Biochemist: Which surface of the target, the bacterial sulfur carrier protein ThiS, does this nanobody cover? Here are the sequences.

Target: MSAFFERMRVRYGQQEYEFSERMRVRALLEKLNVLPETVVVVRNEEIVTEDDWLDVEDEVELIRVVSGGFVGV

Starting nanobody: QVQLVESGGGLVQPGGSLRLSCVASGFTSSPGAMNWFRQAPGKEREFVAGVYLRRGSTYYADSVKGRFTVSRDDAKNTVYLQMNSLKPEDTGVYYCKRYDRDLSAYLWGQGTQVTVSS

The two are predicted to dock like this:
Amino acid sequence: MSAFFERMRVRYGQQEYEFSERMRVRALLEKLNVLPETVVVVRNEEIVTEDDWLDVEDEVELIRVVSGGFVGV
Amino acid sequence: QVQLVESGGGLVQPGGSLRLSCVASGFTSSPGAMNWFRQAPGKEREFVAGVYLRRGSTYYADSVKGRFTVSRDDAKNTVYLQMNSLKPEDTGVYYCKRYDRDLSAYLWGQGTQVTVSS
């Protein structure tokens, strides 16, 4: 089964994850034990919230927020 | 019923400034996020900046970091894009985009034209 067909790719700092099923952003953050207020969630070059869907084939990045939009590694 | 309306575009010289507005109406659920996109002639829409409407955290495309700032006026259901140090490559139609939970759909505004030219 080829991963490049039906995989959501998630990057958080140096870590990368792949998921084979769609989920809400809140579900992803729960799986990764990440508090929503500590990250900006970028899906395919736009920010999304806890209520948005992440679909298979989406490219997702979690970017740590230090304060006032300042982004950490 | 739900609607996004952009305004504030215009013609400006390189190095100039503009402030765009995105007014939201008809949304009944808790505010989520709003993203600004732009589209130059012959190109695809590209992300510019986004803001979480409740907590205020922002995210900017590399090409606009340090030059563009997003702010909000919650009483007016309005998000602003302050564009400074404008360059010809910032030319395009600027759109705001927002998710409506009741419709389970994204809404786009009609766009506002920004032209940066000498």

Structural biologist: It covers a group of strands with their adjoining loops and the edge of a helix, a surface that mixes hydrophobic and acidic residues. Numbering runs sequentially along each chain, with no antibody scheme. All structures and outcomes here are model predictions, so experiments might show something different. Each candidate is compared with the parent, the best design up to that point.

Biochemist: Sort Tyr52Leu with Arg101Glu into one of three bins: stronger binder, weaker binder, or no change.

Structural biologist: Weaker binder, by prediction. In the parent, CDR2's Tyr52 lies against target Val40, Ile47, Val48 and Thr49 and hydrogen-bonds to the backbone of Val41 and Val48. CDR3's Arg101 forms a salt bridge with target Asp51. The candidate has no reliable pose. Leucine cannot make those hydrogen bonds and glutamate would repel Asp51, so either replacement could be responsible.

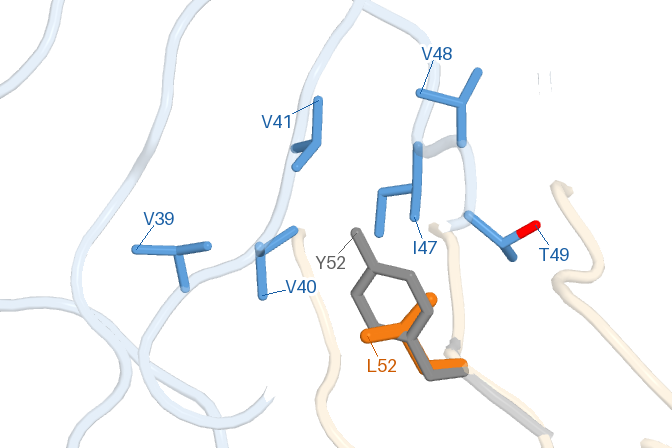
Tyr52Leu near target Val40, Ile47, Val48 and Thr49, with the old side chain gray, the new one orange and target residues blue. Dashes in these pictures mark polar contacts in a single prediction; the discussion ignores those that don't recur across predictions.

Biochemist: How's binding affected by Tyr59Leu?

Structural biologist: Negatively, in the prediction. The binder's Tyr59, in CDR2, covers a hydrophobic patch formed by target Val40, Val42, Ile47 and Ile63. With leucine, the binder cannot be placed with confidence. Being hydrophobic is apparently not enough, and the patch may need the ring's reach and flat face.

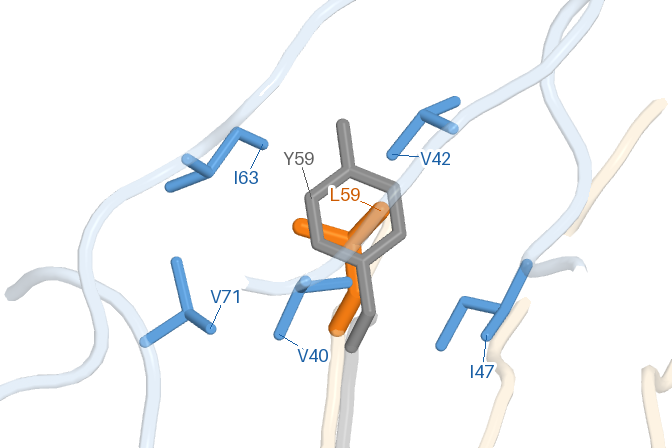
Tyr59Leu near target Val40, Val42, Ile47 and Ile63.

Biochemist: Is Arg55Ser with Tyr106Arg harmful or helpful?

Structural biologist: Harmful, the predictions suggest, and the pose becomes uncertain. The parent's Arg55, in CDR2, hydrogen-bonds to the backbone of target Pro36, Glu37 and Val39, while its Tyr106, in CDR3, bonds to target Arg43 and Asp52. Serine is probably too short to replace the first set of bonds, and the new arginine may be repelled by Arg43. Their effects cannot be separated here.

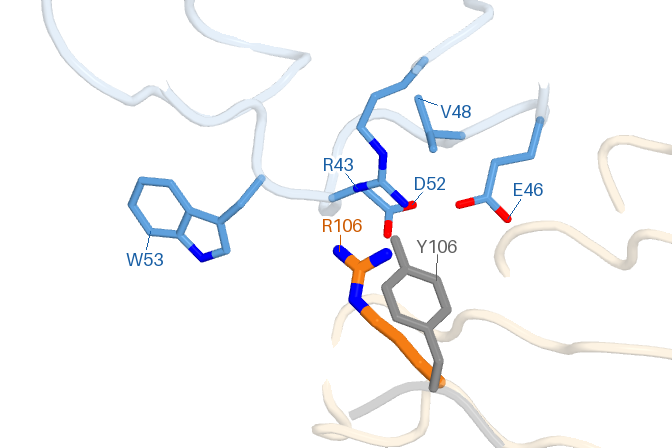
Tyr106Arg, laid onto the parent's pose, near target Arg43, Glu46 and Asp52.

Biochemist: Does Ser104Glu reduce how well the binder holds onto the target?

Structural biologist: No, the predicted hold becomes firmer. Serine at this CDR3 position has no lasting contact, whereas the longer, negatively charged glutamate forms a salt bridge with target Arg24. The binder's Tyr99 also gains contact with target Asp52. The new charge pair probably explains the gain, and this candidate becomes the parent.

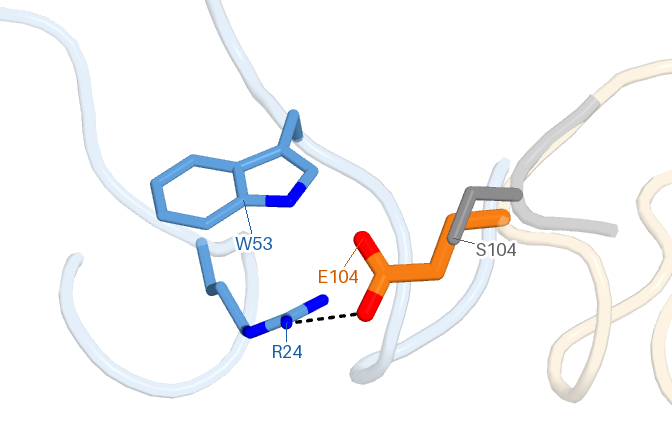
Ser104Glu near target Arg24 and Trp53.

Biochemist: Would Tyr59Lys with Tyr99Phe make a stronger or a weaker candidate?

Structural biologist: Much weaker, as modelled, with no dependable pose. Lysine puts a charge where the binder's Tyr59 covers target Val42, Ile47 and Ile63. Phenylalanine keeps the CDR3 ring that rests against target Asp51 and Asp52, removing only its hydroxyl. The lysine looks more disruptive, but this pair alone cannot establish that.

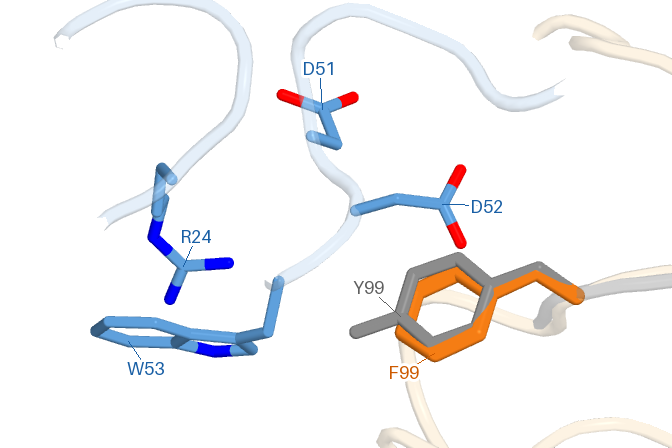
Tyr99Phe, laid onto the parent's pose, near target Asp51, Asp52 and Trp53.

Biochemist: After Arg55Gly, does binding go down?

Structural biologist: Yes, predicted binding goes down sharply, and no convincing pose remains. The parent's arginine lies along target Glu37 and hydrogen-bonds to the backbone there and at Val39. Glycine has no side chain to do either and may also loosen the loop, so Arg55 looks like an anchor.

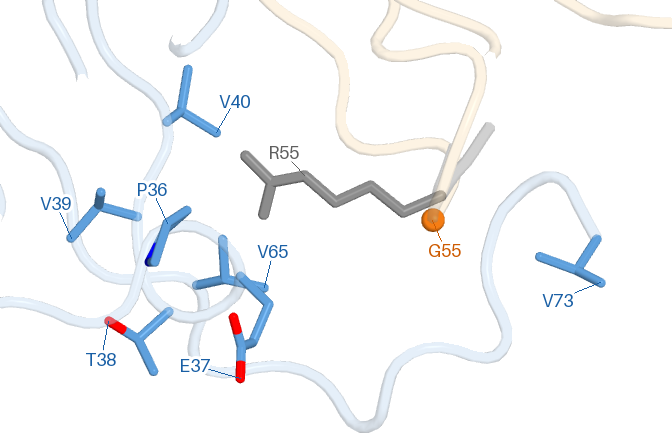
Arg55Gly near target Pro36, Glu37 and Val39.

Biochemist: Which bin takes Tyr99Phe with Tyr106Asp: stronger, weaker, or no change?

Structural biologist: Stronger, by prediction, and both are carried into the new parent. The binder's Phe99 rests against target Asp51 and Asp52 just as tyrosine does. Its Asp106 gives up the hydrogen bonds to target Arg43 and Asp52 and brings a negative charge close to Asp52. These contacts do not explain the improvement, and neither replacement can be credited alone.

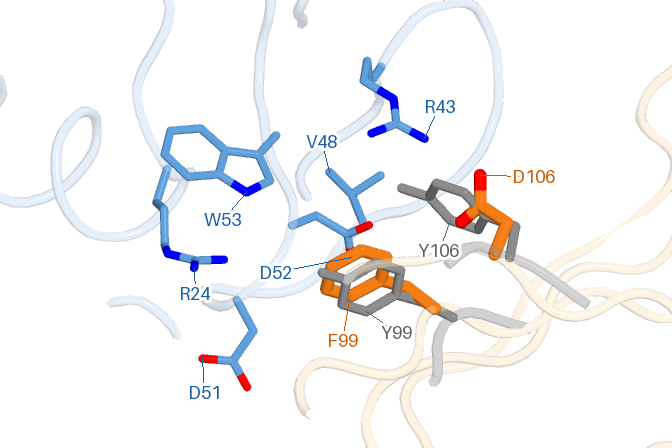
Tyr99Phe and Tyr106Asp near target Arg43, Asp51, Asp52 and Trp53.

Biochemist: What does Tyr59Lys by itself do to binding?

Structural biologist: It lowers predicted binding. Lysine still touches target Val42 and Ile47, adds Glu45 and Val73, and hydrogen-bonds to the Glu45 backbone, but it loses Ile63. The binder's Phe99 gains target Trp53, while its Tyr52 loses the backbone bonds to target Val41 and Val48. The new contacts apparently do not make up for the missing ring and the disturbed neighbor.

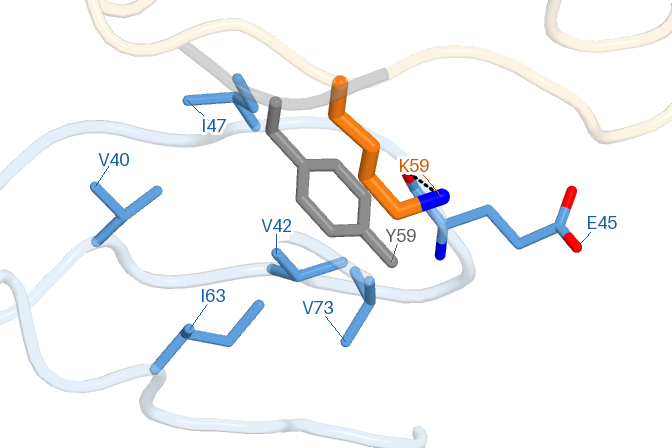
Tyr59Lys near target Val42, Glu45, Ile47, Ile63 and Val73.

Biochemist: Is Glu104Trp harmful or helpful?

Structural biologist: Very harmful, according to the prediction. The parent's Glu104 pairs with target Arg24 and hydrogen-bonds to target Trp53. With tryptophan there is no trustworthy pose. The charge pair is gone, and since the small, uncharged serine does allow a pose, bulk probably adds to the damage.

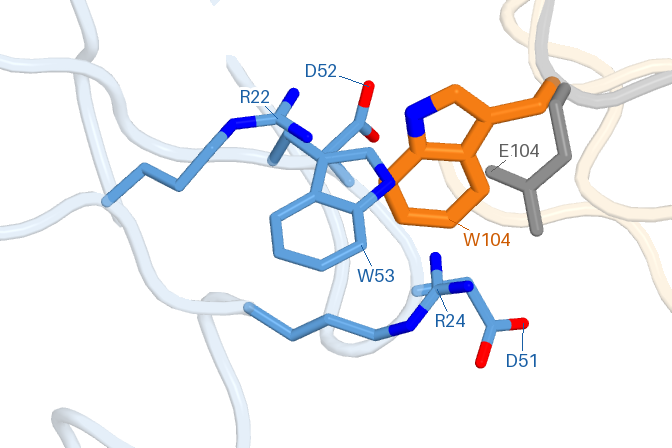
Glu104Trp, laid onto the parent's pose, near target Arg24 and Trp53.

Biochemist: Does Gly50Leu with Tyr52Val loosen the binder's hold?

Structural biologist: Yes, the predicted hold is greatly reduced, and the placement is unresolved. The binder's Gly50, in CDR2, only grazes target Ile47, but there may be no room for leucine there. Valine at binder position 52 lacks the reach and the hydroxyl for bonding to the backbone of target Val41 and Val48. Crowding, lost bonds or both could be at work.

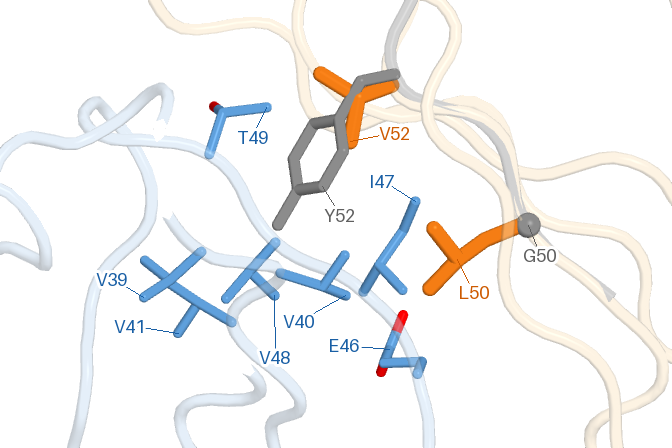
Tyr52Val and Gly50Leu, laid onto the parent's pose, near target Val40, Val41, Ile47 and Val48.

Biochemist: Would Phe99Tyr with Glu104Ser be a stronger or a weaker candidate?

Structural biologist: Weaker, it seems from the prediction. Either ring at binder position 99 rests against target Asp51 and Asp52, but serine loses the links to target Arg24 and Trp53. Given the earlier gain from Ser104Glu alone, that loss is the likelier cause, though the restored hydroxyl may contribute.

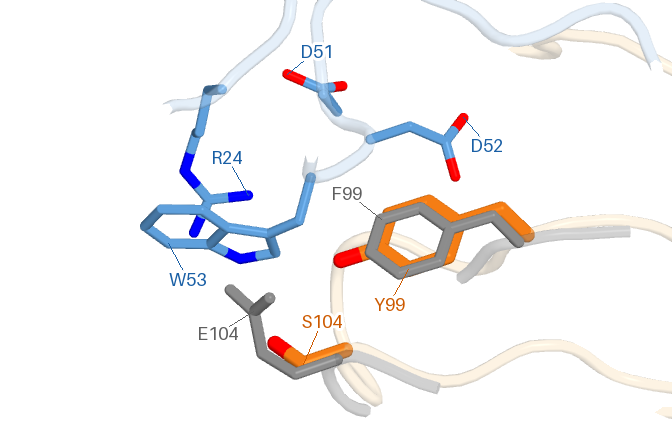
Phe99Tyr and Glu104Ser near target Arg24, Asp51, Asp52 and Trp53.

Biochemist: Does binding go down after Asn35Asp?

Structural biologist: Yes, the computed drop is large, and the candidate has no reliable pose. The binder's Asn35, in CDR1, hydrogen-bonds to the backbone of target Ile47. Aspartate has nearly the same shape, but lacks the amide's hydrogen-bond donor and brings a negative charge near target Glu46. Either difference could matter.

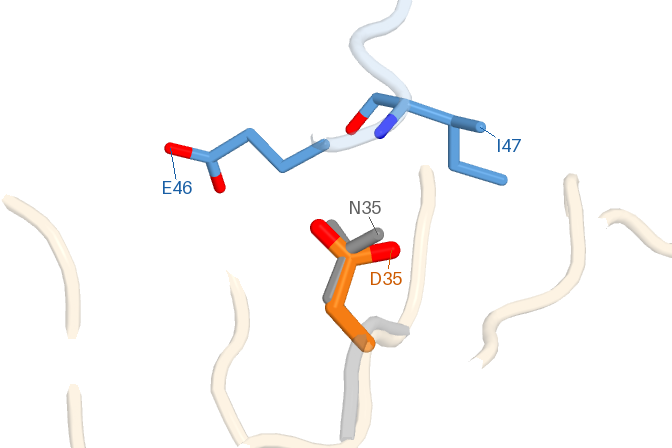
Asn35Asp, laid onto the parent's pose, near target Glu46 and Ile47.

Biochemist: Sort Tyr52Phe with Arg101Lys: stronger binder, weaker binder, or no change.

Structural biologist: A much weaker binder, by prediction, with no settled pose. Phenylalanine lacks the hydroxyl with which the binder's Tyr52 bonds to the backbone of target Val41 and Val48. Lysine keeps the charge of the binder's Arg101, but may not reproduce its salt bridge to target Asp51, near the positive Arg24 and Arg26. Both replacements are conservative, and I cannot say which costs more.

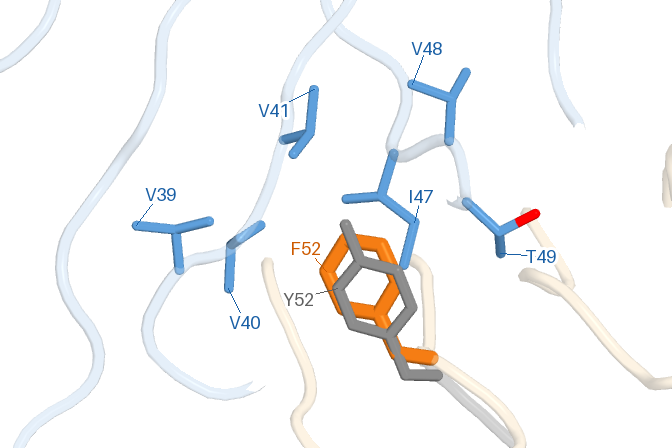
Tyr52Phe, laid onto the parent's pose, near target Val40, Val41, Ile47 and Val48.

Biochemist: How's binding affected by Ser57Ile?

Structural biologist: Positively, in the prediction, so this becomes the parent. Serine at this CDR2 position only brushes target Val40 and Val65, while isoleucine nestles against both and reaches Gly69, probably burying more hydrophobic surface. The binder's Tyr52 trades its contacts with target Val40 and Ile47 and its Val41 backbone bond for contact and a hydrogen bond with target Glu50. Its Phe99 also gains target Trp53.

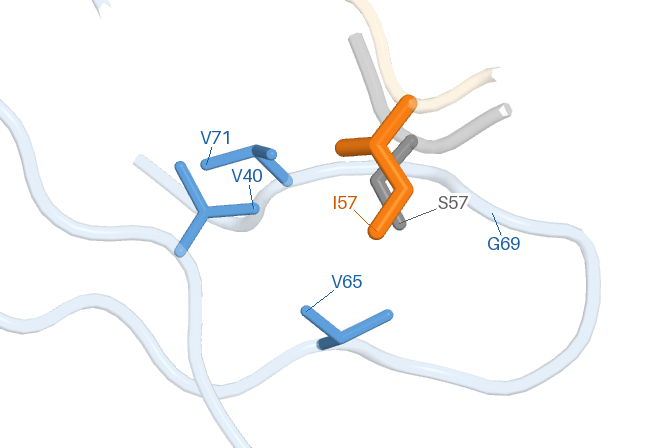
Ser57Ile near target Val40, Val65, Gly69 and Val71.

Biochemist: Is Met34Ala harmful or helpful?

Structural biologist: Neither, apparently, as predicted binding is about the same. Neither side chain at this CDR1 position makes steady contact with the target. The parent keeps methionine.

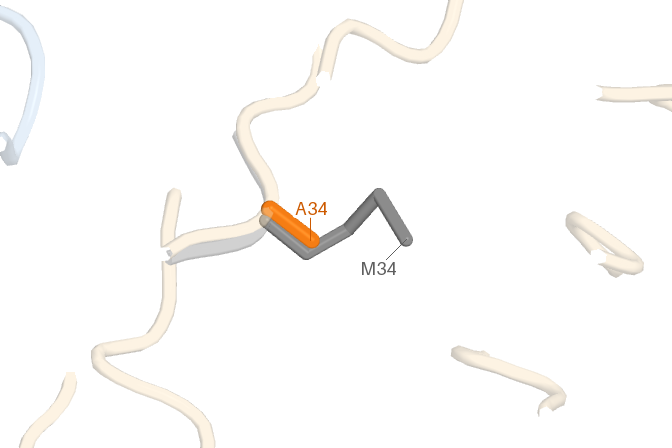
Met34Ala, with no target residue close enough to be drawn.

Biochemist: With Ile57 in the binder, does Tyr59Lys reduce the hold?

Structural biologist: Yes, the predicted hold is reduced. Tyrosine spans target Val42, Glu45, Ile47 and Ile63, whereas lysine keeps Val42 and Ile47 and bonds to the Glu45 backbone, again losing Ile63. The binder's Tyr52 regains target Ile47 but has less contact with Glu50. A thin, charged chain seems a poor cover for this patch.

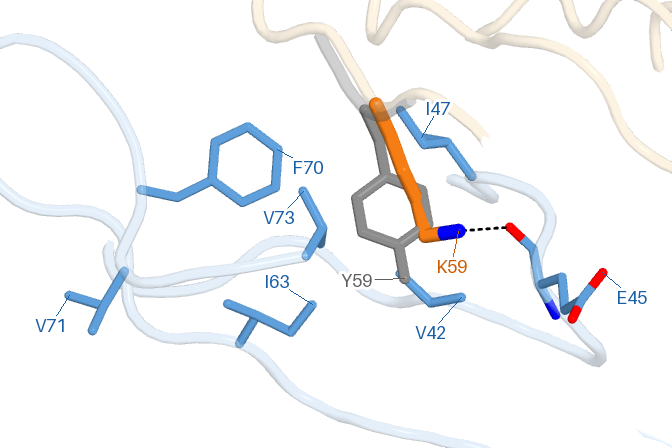
Tyr59Lys near target Val42, Glu45, Ile47 and Ile63.

Biochemist: Would Phe99Arg make a stronger or a weaker candidate?

Structural biologist: Weaker, as modelled. The parent's ring rests against target Asp51, Asp52 and Trp53, while arginine only skims Asp52 and forms no salt bridge. The binder's Glu104 also loses its bond to Trp53, although its Asp106 is no longer close to Asp52. Despite the acidic neighbors, this position seems to need a ring more than a positive charge.

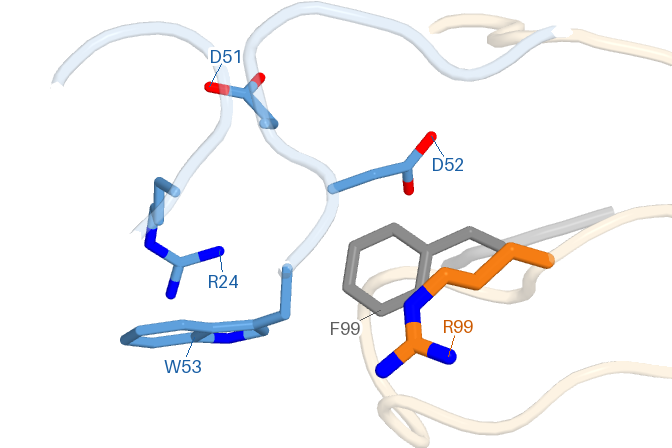
Phe99Arg near target Asp51, Asp52 and Trp53.

Biochemist: After Met34Ala and Tyr59Lys together, does binding go down?

Structural biologist: Yes, predicted binding goes down. The binder's Ala34 stays clear of the target. Its Lys59 touches target Val42, Glu45, Ile47 and Val73 and makes backbone bonds with Glu45 and Val73, yet loses Ile63. Its Tyr52 trades packing against target Glu50 for Ile47, and its Arg55 loses the bond to target Pro36. The separate replacements on this parent point to the lysine as the cause.

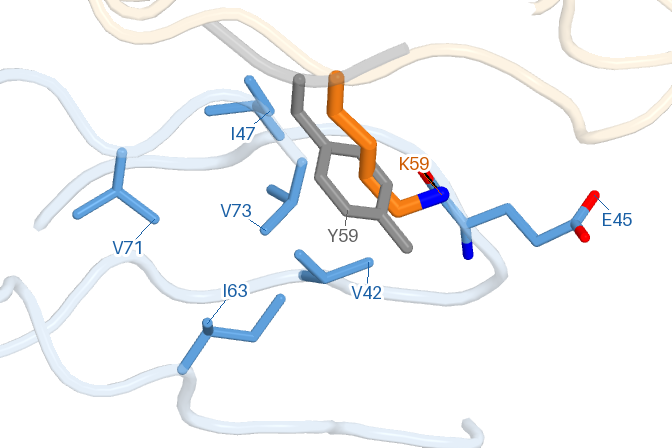
Tyr59Lys near target Val42, Glu45, Ile47, Ile63 and Val73.

Biochemist: Which bin takes Gly32Arg with Tyr52Asp: stronger, weaker, or no change?

Structural biologist: Weaker, by prediction. In CDR1, arginine turns a glancing contact with target Thr49 into a closer one and forms salt bridges with target Glu50 and Asp51. However, the binder's Asp52 only grazes target Ile47 and Thr49, giving up tyrosine's packing and its bond to Glu50. The binder's Ala33 loses target Ile47, and its Arg55 loses contacts with target Pro36 and Glu37. The losses seem to outweigh the salt bridges, though neither replacement is isolated.

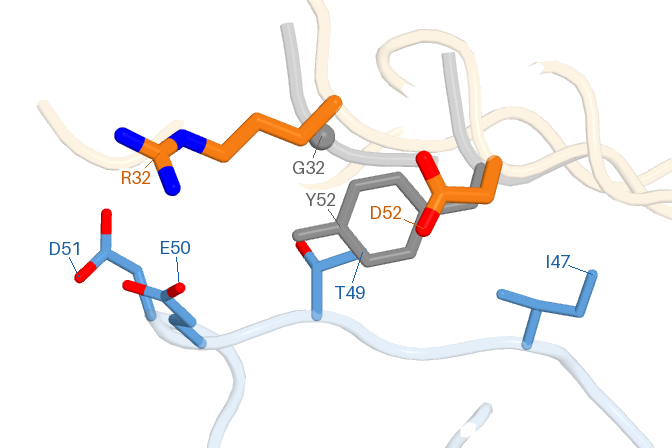
Tyr52Asp and Gly32Arg near target Ile47, Thr49, Glu50 and Asp51.

Biochemist: Which design is best overall?

Structural biologist: The one carrying Ser57Ile, Tyr99Phe, Ser104Glu and Tyr106Asp. It is predicted to bind far better than the starting nanobody, with a confidently modelled interface.

Final nanobody: QVQLVESGGGLVQPGGSLRLSCVASGFTSSPGAMNWFRQAPGKEREFVAGVYLRRGITYYADSVKGRFTVSRDDAKNTVYLQMNSLKPEDTGVYYCKRFDRDLEADLWGQGTQVTVSS

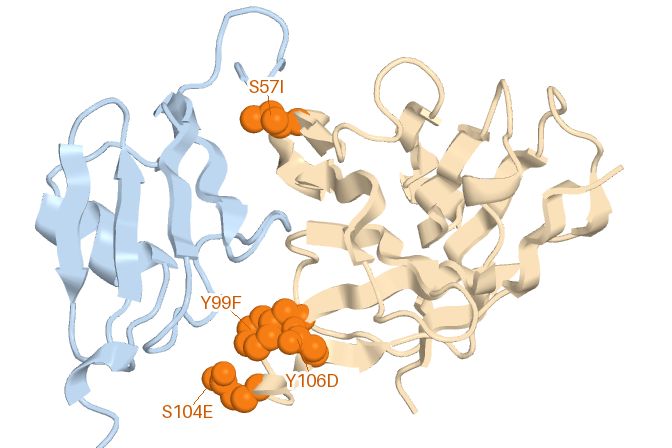
The whole final complex, with the target pale blue, the binder pale orange and side chains that differ from the start as orange spheres.

Biochemist: What does this target want from a binder?

Structural biologist: The predictions favor covering its hydrophobic strands, with the binder's Tyr59 over target Val42, Ile47 and Ile63, and its Ile57 against target Val40 and Val65. They favor hydrogen bonds to exposed backbone, from the binder's Asn35 to target Ile47 and from its Arg55 to target Pro36 and Val39. In CDR3, they favor a ring at 99 against target Asp51, Asp52 and Trp53, and glutamate at 104 facing target Arg24.

The binder's Tyr52 and Arg101 look worth keeping, although they are only ever replaced alongside another residue, and the value of its Asp106 alone is unknown. Its Phe37, Phe47 and Lys97 meet target Glu46 but go untested.

The predictions argue against leucine or lysine at binder position 59, glycine at 55, aspartate at 35, tryptophan at 104 and arginine at 99. They favor extending small side chains toward a matching partner on the target, while preserving the rings and backbone bonds that appear to hold the binder in place.